Engineer: The target is a bacterial PqqD family protein, and the site spans several strands with neighbouring loops and helices. The binder is a nanobody.

The target sequence is: MEFKRHVKWRTEKFGAVIFETLKEKLFITNDIGADILKGIGEGKAADEIVRELAEIYNCDKAVIQKDVNEYIASLTQNGIIAGETE

The starting nanobody is: QVQLQESGGGSVQAGGSLTLSCAASGYTDSIYLVGWFRQAPGKENEGVAAIRWRSGTTTYADSVKGRFTISRDNAKDTVYLRMNSLKPEDTAIYYCASAGSFGGRPIVEMYWGQGTQVTVSS

Computed backbone of the complex, before any changes:
């Protein structure tokens, strides 16, 4: 997974803001979403992101997996990321 | 849907002040967050300040902390950006944007206004 060339994002106190400059779209996300964006920016695969977040939040891996899957699907649908999600 | 209209832009000398307004209309009860963003010529879009609609909680970019204040007038569904101690680097088109609640969704699209020009001369 990687961000598309026309995408920029920044952490905020509420989570993060995502700019998609080709279609001129702006998005917001929550704190968990900001952590997922960080993992993607570091080149991590979805399963690595899930494992790390489950540990950080001391939370059931299945719950985190669901959130990460939904987030990745949403990013893909909105043209924010590209590449294989395997 | 929410419609946004910015106003209050203009030209001012460095050290001066301006107040921008963002009037919201339409389904304003659905607003979760309103933010100000800016784009200078040849530069990226940058978030400036944001306010949570209900709580009034504010956030600021480091570049404007202590100089800019975001506020909301609940009676008019209007958000203000008071800009003091303006610098030439603050020259940009300023955009207001709003987002509705997440509603269980992980990401929410914000909707832009048309923008208002701020020019700060030295």
């Amino acid at each position: 997974m990687e961000f598309k060339r026309h995408v920029k994002w920044r952490t905020e106190k509420f989570g993060a803001v995502i700019f998609e400059t080709l279609k001129e779209k702006l998005f917001i996300t929550n704190d968990i979403g900001a952590d997922i964006l960080k993992g993607i920016g570091e080149g991590k695969a979805a399963d690595e992101i899930v494992r790390e977040l489950a540990e950080i939040y001391n939370c059931d891996k299945a719950v985190i997996q669901k959130d990460v899957n939904e987030y990745i699907a949403s990013l893909t649908q909105n043209g924010i990321i590209a590449g294989e999600t395997e | 849907q929410v419609q946004l209209q910015e106003s209050g832009g203009g030209s001012v000398q460095a050290g001066g002040s301006l107040t921008l307004s963002c009037a919201a209309s339409g389904y304003t009860d659905s607003i979760y967050l309103v933010g100000w963003f800016r784009q200078a010529p040849g530069k990226e879009n940058e978030g400036v300040a944001a306010i949570r609609w209900r709580s009034g909680t504010t956030t600021y970019a480091d570049s404007v902390k202590g100089r800019f204040t975001i506020s909301r007038d609940n009676a008019k569904d209007t958000v203000y950006l008071r800009m003091n101690s303006l610098k030439p680097e603050d020259t940009a088109i300023y955009y207001c944007a709003s987002a509705g609640s997440f509603g269980g969704r992980p990401i929410v699209e914000m909707y832009w206004g048309q923008g208002t020009q701020v020019t700060v001369s030295s």

Analyst: Every structure and change in binding here comes from a computational model, not from measurement. Numbering is sequential along each chain, with no antibody scheme.

Engineer: Does Ile107→Gly in CDR3 leave binding intact?

Analyst: No, it impairs predicted binding. Ile107 rests against the target's Phe27, and the glycine variant has no reliable placement. Losing that hydrophobic side chain and loosening the backbone could both contribute.

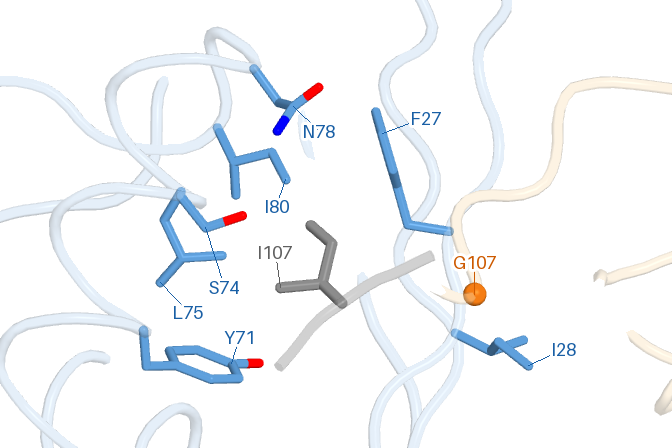
Ile107→Gly is overlaid on the earlier pose, with the old side chain gray, the new residue orange and target residues, including Phe27 and Tyr71, blue. The close-ups each come from a single predicted structure, whose polar contacts are dashed; some don't hold up in repeat predictions, and the text doesn't count them.

Engineer: Is Tyr32→Gln/Ala50→Glu/Arg52→Val predicted to bind more strongly?

Analyst: No, it appears to bind far more weakly. In CDR1, Tyr32 lies against the target's Ile28. In CDR2, Ala50 has no consistent partner and Arg52 grazes the target's Phe14. The candidate's binding geometry is uncertain, and no single change can be blamed.

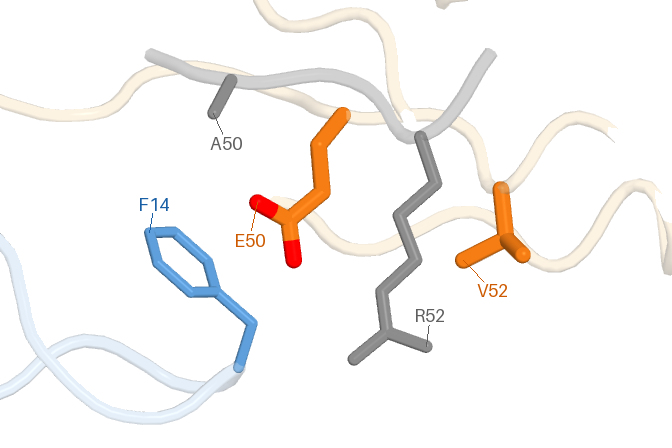
Ala50→Glu/Arg52→Val is shown beside the target's Phe14.

Engineer: Would Ser101→Asp in CDR3 make a stronger or a weaker candidate?

Analyst: Weaker, the prediction suggests. Ser101 makes no lasting target contact, and the variant cannot be placed with confidence, so the contacts do not explain the loss.

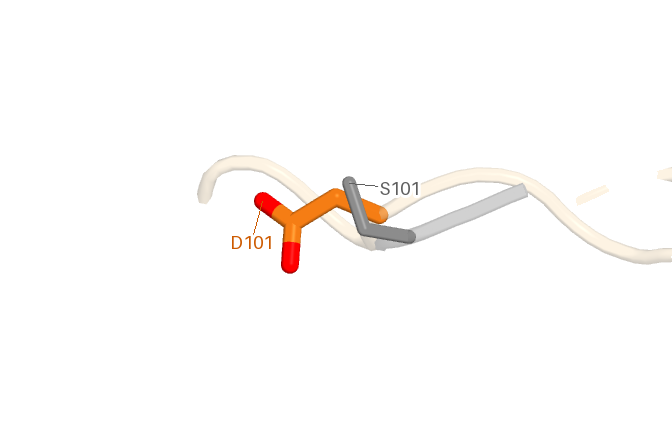
Ser101→Asp is shown with no target residue close enough to draw.

Engineer: Does Ala97→Asn improve recognition of the target?

Analyst: No, predicted recognition worsens sharply. Ala97, at the base of CDR3, just reaches the target's Leu26, while asparagine yields no dependable complex. A larger, polar group may fit poorly beside that leucine.

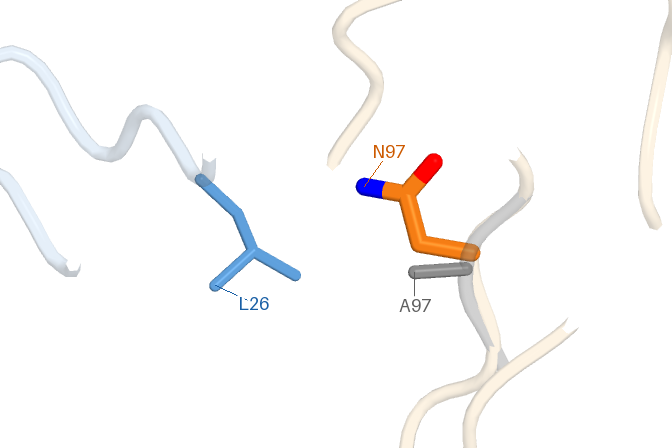
Ala97→Asn is overlaid on the earlier pose near the target's Leu26.

Engineer: Is Tyr32→Lys worse at binding than the current lead?

Analyst: Yes, it is predicted to be worse. Tyrosine offers the target's Ile28 a broad ring, and with lysine the docking is unresolved. A flexible, charged side chain is probably a poorer cover for isoleucine.

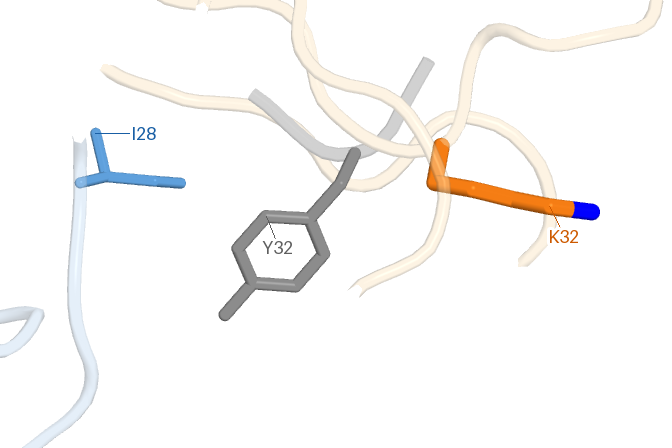
Tyr32→Lys appears beside the target's Ile28.

Engineer: Does Leu33→Ile/Ala50→Glu/Ala99→Ile make the binder less effective?

Analyst: Yes, far less effective in the model, so the starting design remains the current lead. Leu33 in CDR1 meets the target's Phe14, and Ala99 in CDR3 meets its Ile28. No trustworthy arrangement emerges afterwards. Crowding or the added charge could be responsible, but although Ala50→Glu features in both poor combinations, neither isolates it.

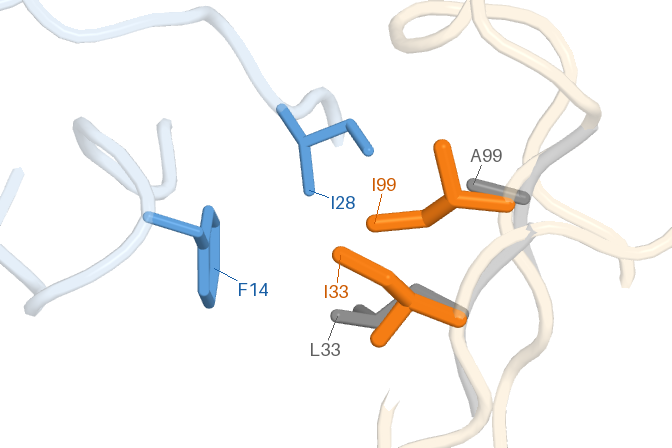
Leu33→Ile/Ala99→Ile is overlaid on the earlier pose with the target's Phe14 and Ile28.

Engineer: Does Thr59→Ser in CDR2 preserve binding?

Analyst: Yes, predicted binding is essentially untouched. Threonine brushes the target's Glu12 and Lys13, while serine settles against Lys13. The binder's Pro106 gains contact with the target's Ser74, and its Phe37 loses the target's Phe19. These shifts may cancel, and the change is not kept.

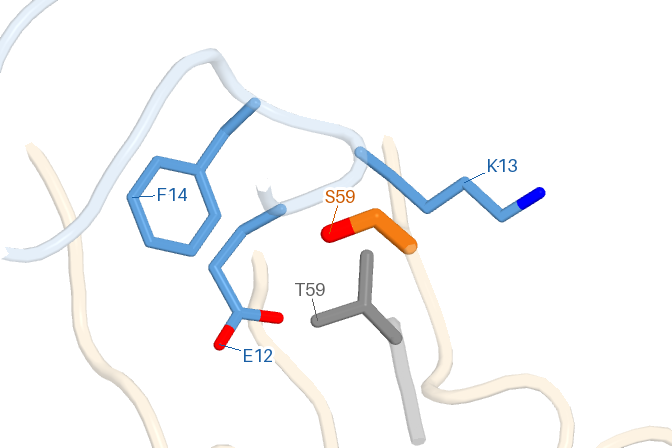
Thr59→Ser is shown with the target's Glu12, Lys13 and Phe14.

Engineer: Is Pro106→Leu in CDR3 expected to bind more strongly?

Analyst: Yes, it is, and it becomes the current lead. Proline touches the target's Tyr71 and makes a backbone hydrogen bond to Thr29. Leucine keeps Tyr71, adds the target's Ile32 and bonds backbone to backbone with Asn30 instead. Its longer hydrophobic side chain probably fits these helices better, and unlike proline it has a backbone NH available.

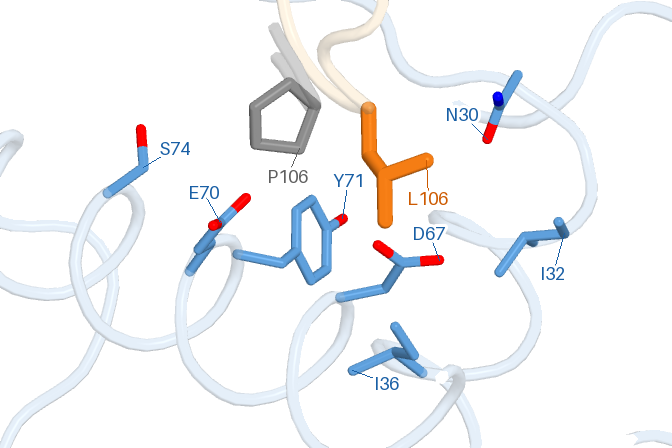
Pro106→Leu is shown among target residues including Asn30, Ile32 and Tyr71.

Engineer: Would Val108→Asp in CDR3 strengthen or weaken binding?

Analyst: Weaken it greatly, by prediction. Val108 both leans on the target's Ile28 and pairs with its backbone. Aspartate leaves the pose in doubt, plausibly because burying a charge beside isoleucine is costly.

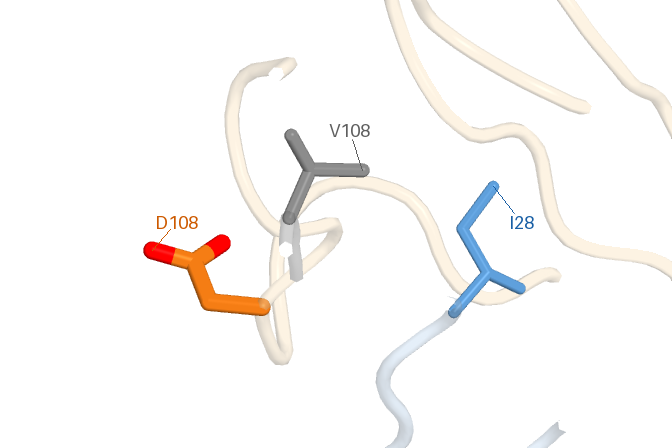
Val108→Asp is overlaid on the earlier pose beside the target's Ile28.

Engineer: Does Ala50→Phe confer better recognition?

Analyst: Yes, modelled recognition improves, and the change joins Leu106 in the current lead. Alanine only skims the target's Phe14, whereas phenylalanine presses against both Glu12 and Phe14. The binder's Leu33 also gains the target's Ile28. The ring seems to fill space beside the target loop.

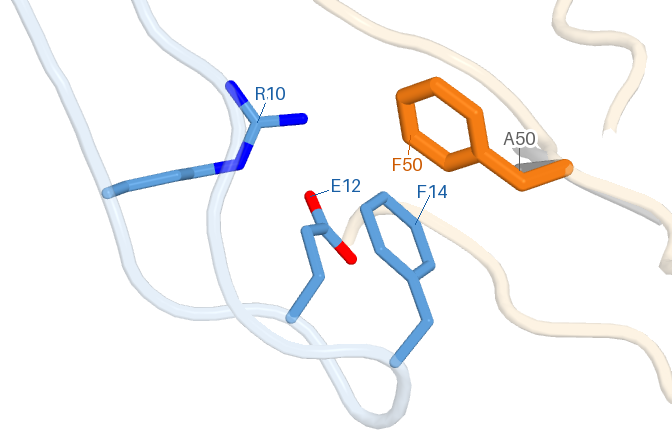
Ala50→Phe appears with the target's Arg10, Glu12 and Phe14.

Engineer: Is Arg105→Lys in CDR3 worse than the current lead?

Analyst: No, it is computed to be equivalent, and arginine stays. Both side chains are positive and make only glancing contact with the target's Asn30, so there seems little to lose.

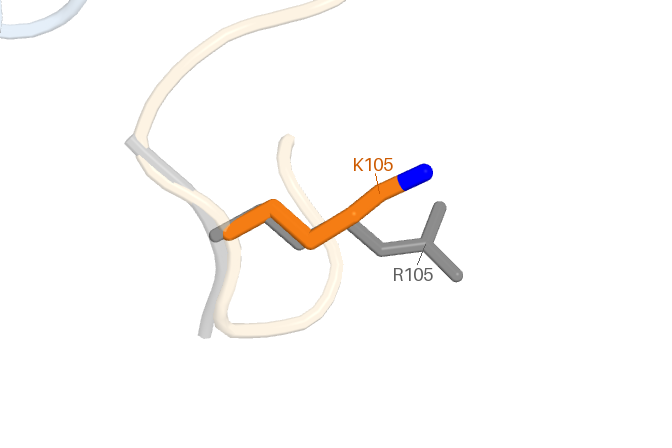
Arg105→Lys is shown with no target residue within drawing range.

Engineer: Does Phe102→His in CDR3 render the binder less effective?

Analyst: Yes, predicted binding falls steeply. Phe102 covers the target's Ile28, Thr29 and Asn30, while histidine holds no stable contact. The binder's Tyr32 also loses the target's Ile28, Phe50 loses Glu12, and Leu106 loses its bond to Asn30, though Asn45 gains a backbone bond to the target's Arg10. The larger, nonpolar ring may brace the wider interface.

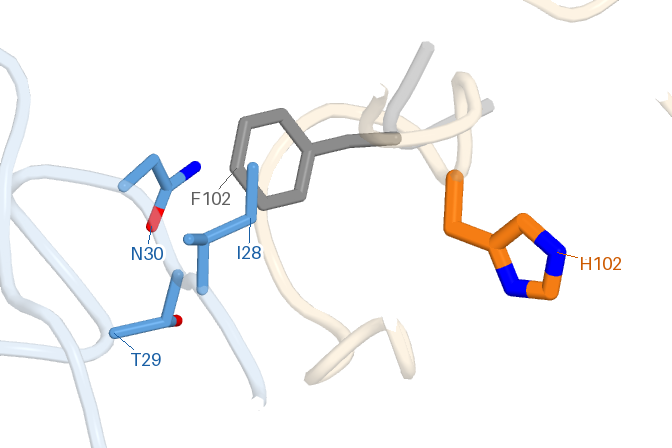
Phe102→His is shown against the target's Ile28, Thr29 and Asn30.

Engineer: Does Thr59→Tyr/Gly100→Pro/Val108→Tyr leave binding intact?

Analyst: Yes, and it improves predicted binding, so all three changes enter the current lead. Tyr59 keeps threonine's contact with the target's Lys13 and adds Phe14. Position 100 in CDR3 has no regular partner either way, although proline may stiffen the loop. Tyr108 retains the backbone bond to the target's Ile28 without valine's packing.

Elsewhere, the binder's Asn45 and Leu106 gain hydrogen bonds to the target's Arg10 and Thr29 respectively, and its Asp62 forms a salt bridge with Lys13. The binder's Phe37, Glu44 and Phe50 lose packing against Val17, Lys8 and Glu12 respectively. No one change can take the credit.

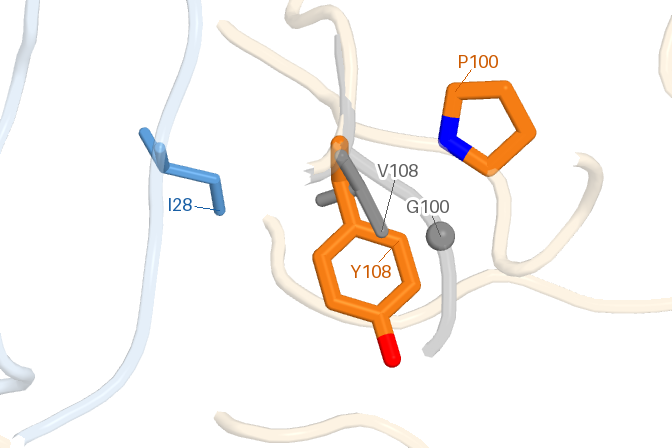
Gly100→Pro/Val108→Tyr is shown with the target's Ile28.

Engineer: On this background, is Arg105→Lys predicted to bind more strongly?

Analyst: No, it appears comparable and is not carried forward. Arg105 now forms a salt bridge with the target's Glu70. Lysine preserves it, though near the like charge of the target's Lys66. Either positive residue seems to serve.

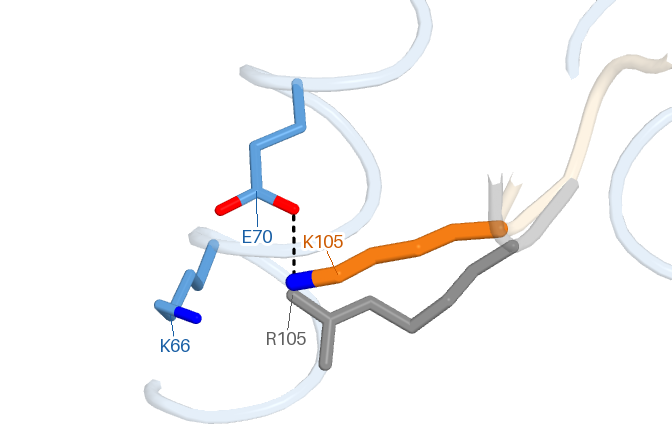
Arg105→Lys appears with the target's Lys66 and Glu70.

Engineer: Would Phe50→Ala give a stronger or a weaker candidate?

Analyst: Much weaker, according to the model. Both residues contact the target's Phe14, but a methyl group presumably covers far less of it than a ring does. That agrees with the earlier gain from phenylalanine, which stays.

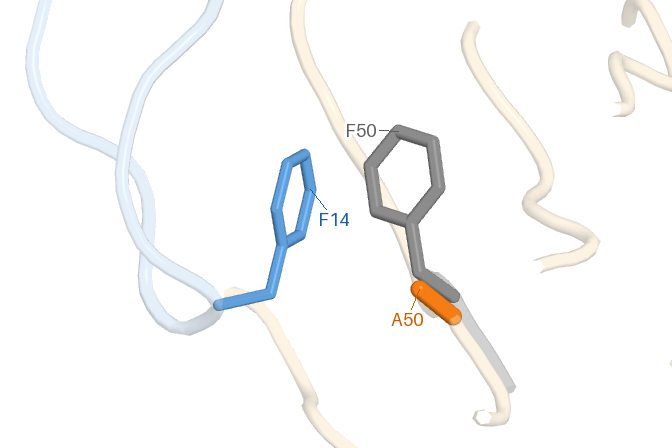
Phe50→Ala is shown beside the target's Phe14.

Engineer: Does Leu33→Phe improve recognition?

Analyst: No, predicted recognition becomes far worse. Both side chains lie against the target's Phe14 and Ile28, so the contacts alone do not explain it. The rigid ring may be too bulky for the space between them.

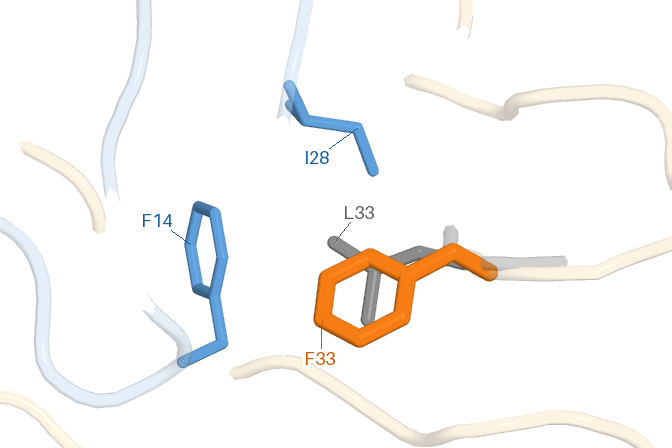
Leu33→Phe is shown with the target's Phe14 and Ile28.

Engineer: Which design comes out best overall?

Analyst: The one carrying Ala50→Phe/Thr59→Tyr/Gly100→Pro/Pro106→Leu/Val108→Tyr. It is predicted to bind far better than the start, with a confidently modelled interface.

Its sequence is: QVQLQESGGGSVQAGGSLTLSCAASGYTDSIYLVGWFRQAPGKENEGVAFIRWRSGTTYYADSVKGRFTISRDNAKDTVYLRMNSLKPEDTAIYYCASAPSFGGRLIYEMYWGQGTQVTVSS

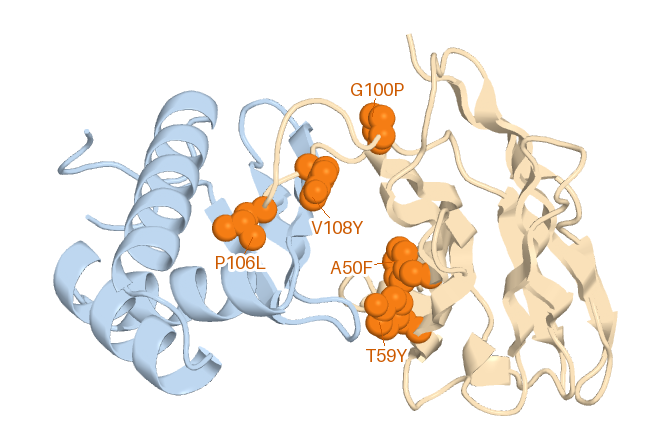
The whole final complex shows the target in pale blue and the binder in pale orange, with side chains that differ from the start as orange spheres.

Engineer: What does this target want from a binder?

Analyst: The predictions favor backbone pairing surrounded by well-fitted hydrophobic side chains. The binder's Tyr108 and Met110 pair with the target strand at Ile28 and Leu26. Around them, the preferred binder residues are tyrosine at 32 against Ile28, isoleucine at 107 against Phe27, and leucine at 106 reaching Ile32 and Tyr71. Phenylalanine is strongly favored over histidine at 102, although its earlier contacts are not evident in the final complex.

The target's Phe14 is best served by an aromatic ring at binder position 50 and leucine at 33. Tyr59 joins them, though its benefit is seen only alongside Pro100 and Tyr108. For salt bridges, the binder's Asp62 meets Lys13, and either arginine or lysine at 105 meets Glu70.

The predictions argue against stripping the side chains at binder positions 50 or 107, placing lysine at 32 or aspartate at 101 or 108, and enlarging Ala97 to asparagine or Leu33 to phenylalanine. Extra hydrophobic bulk appears to help only where there is room for it.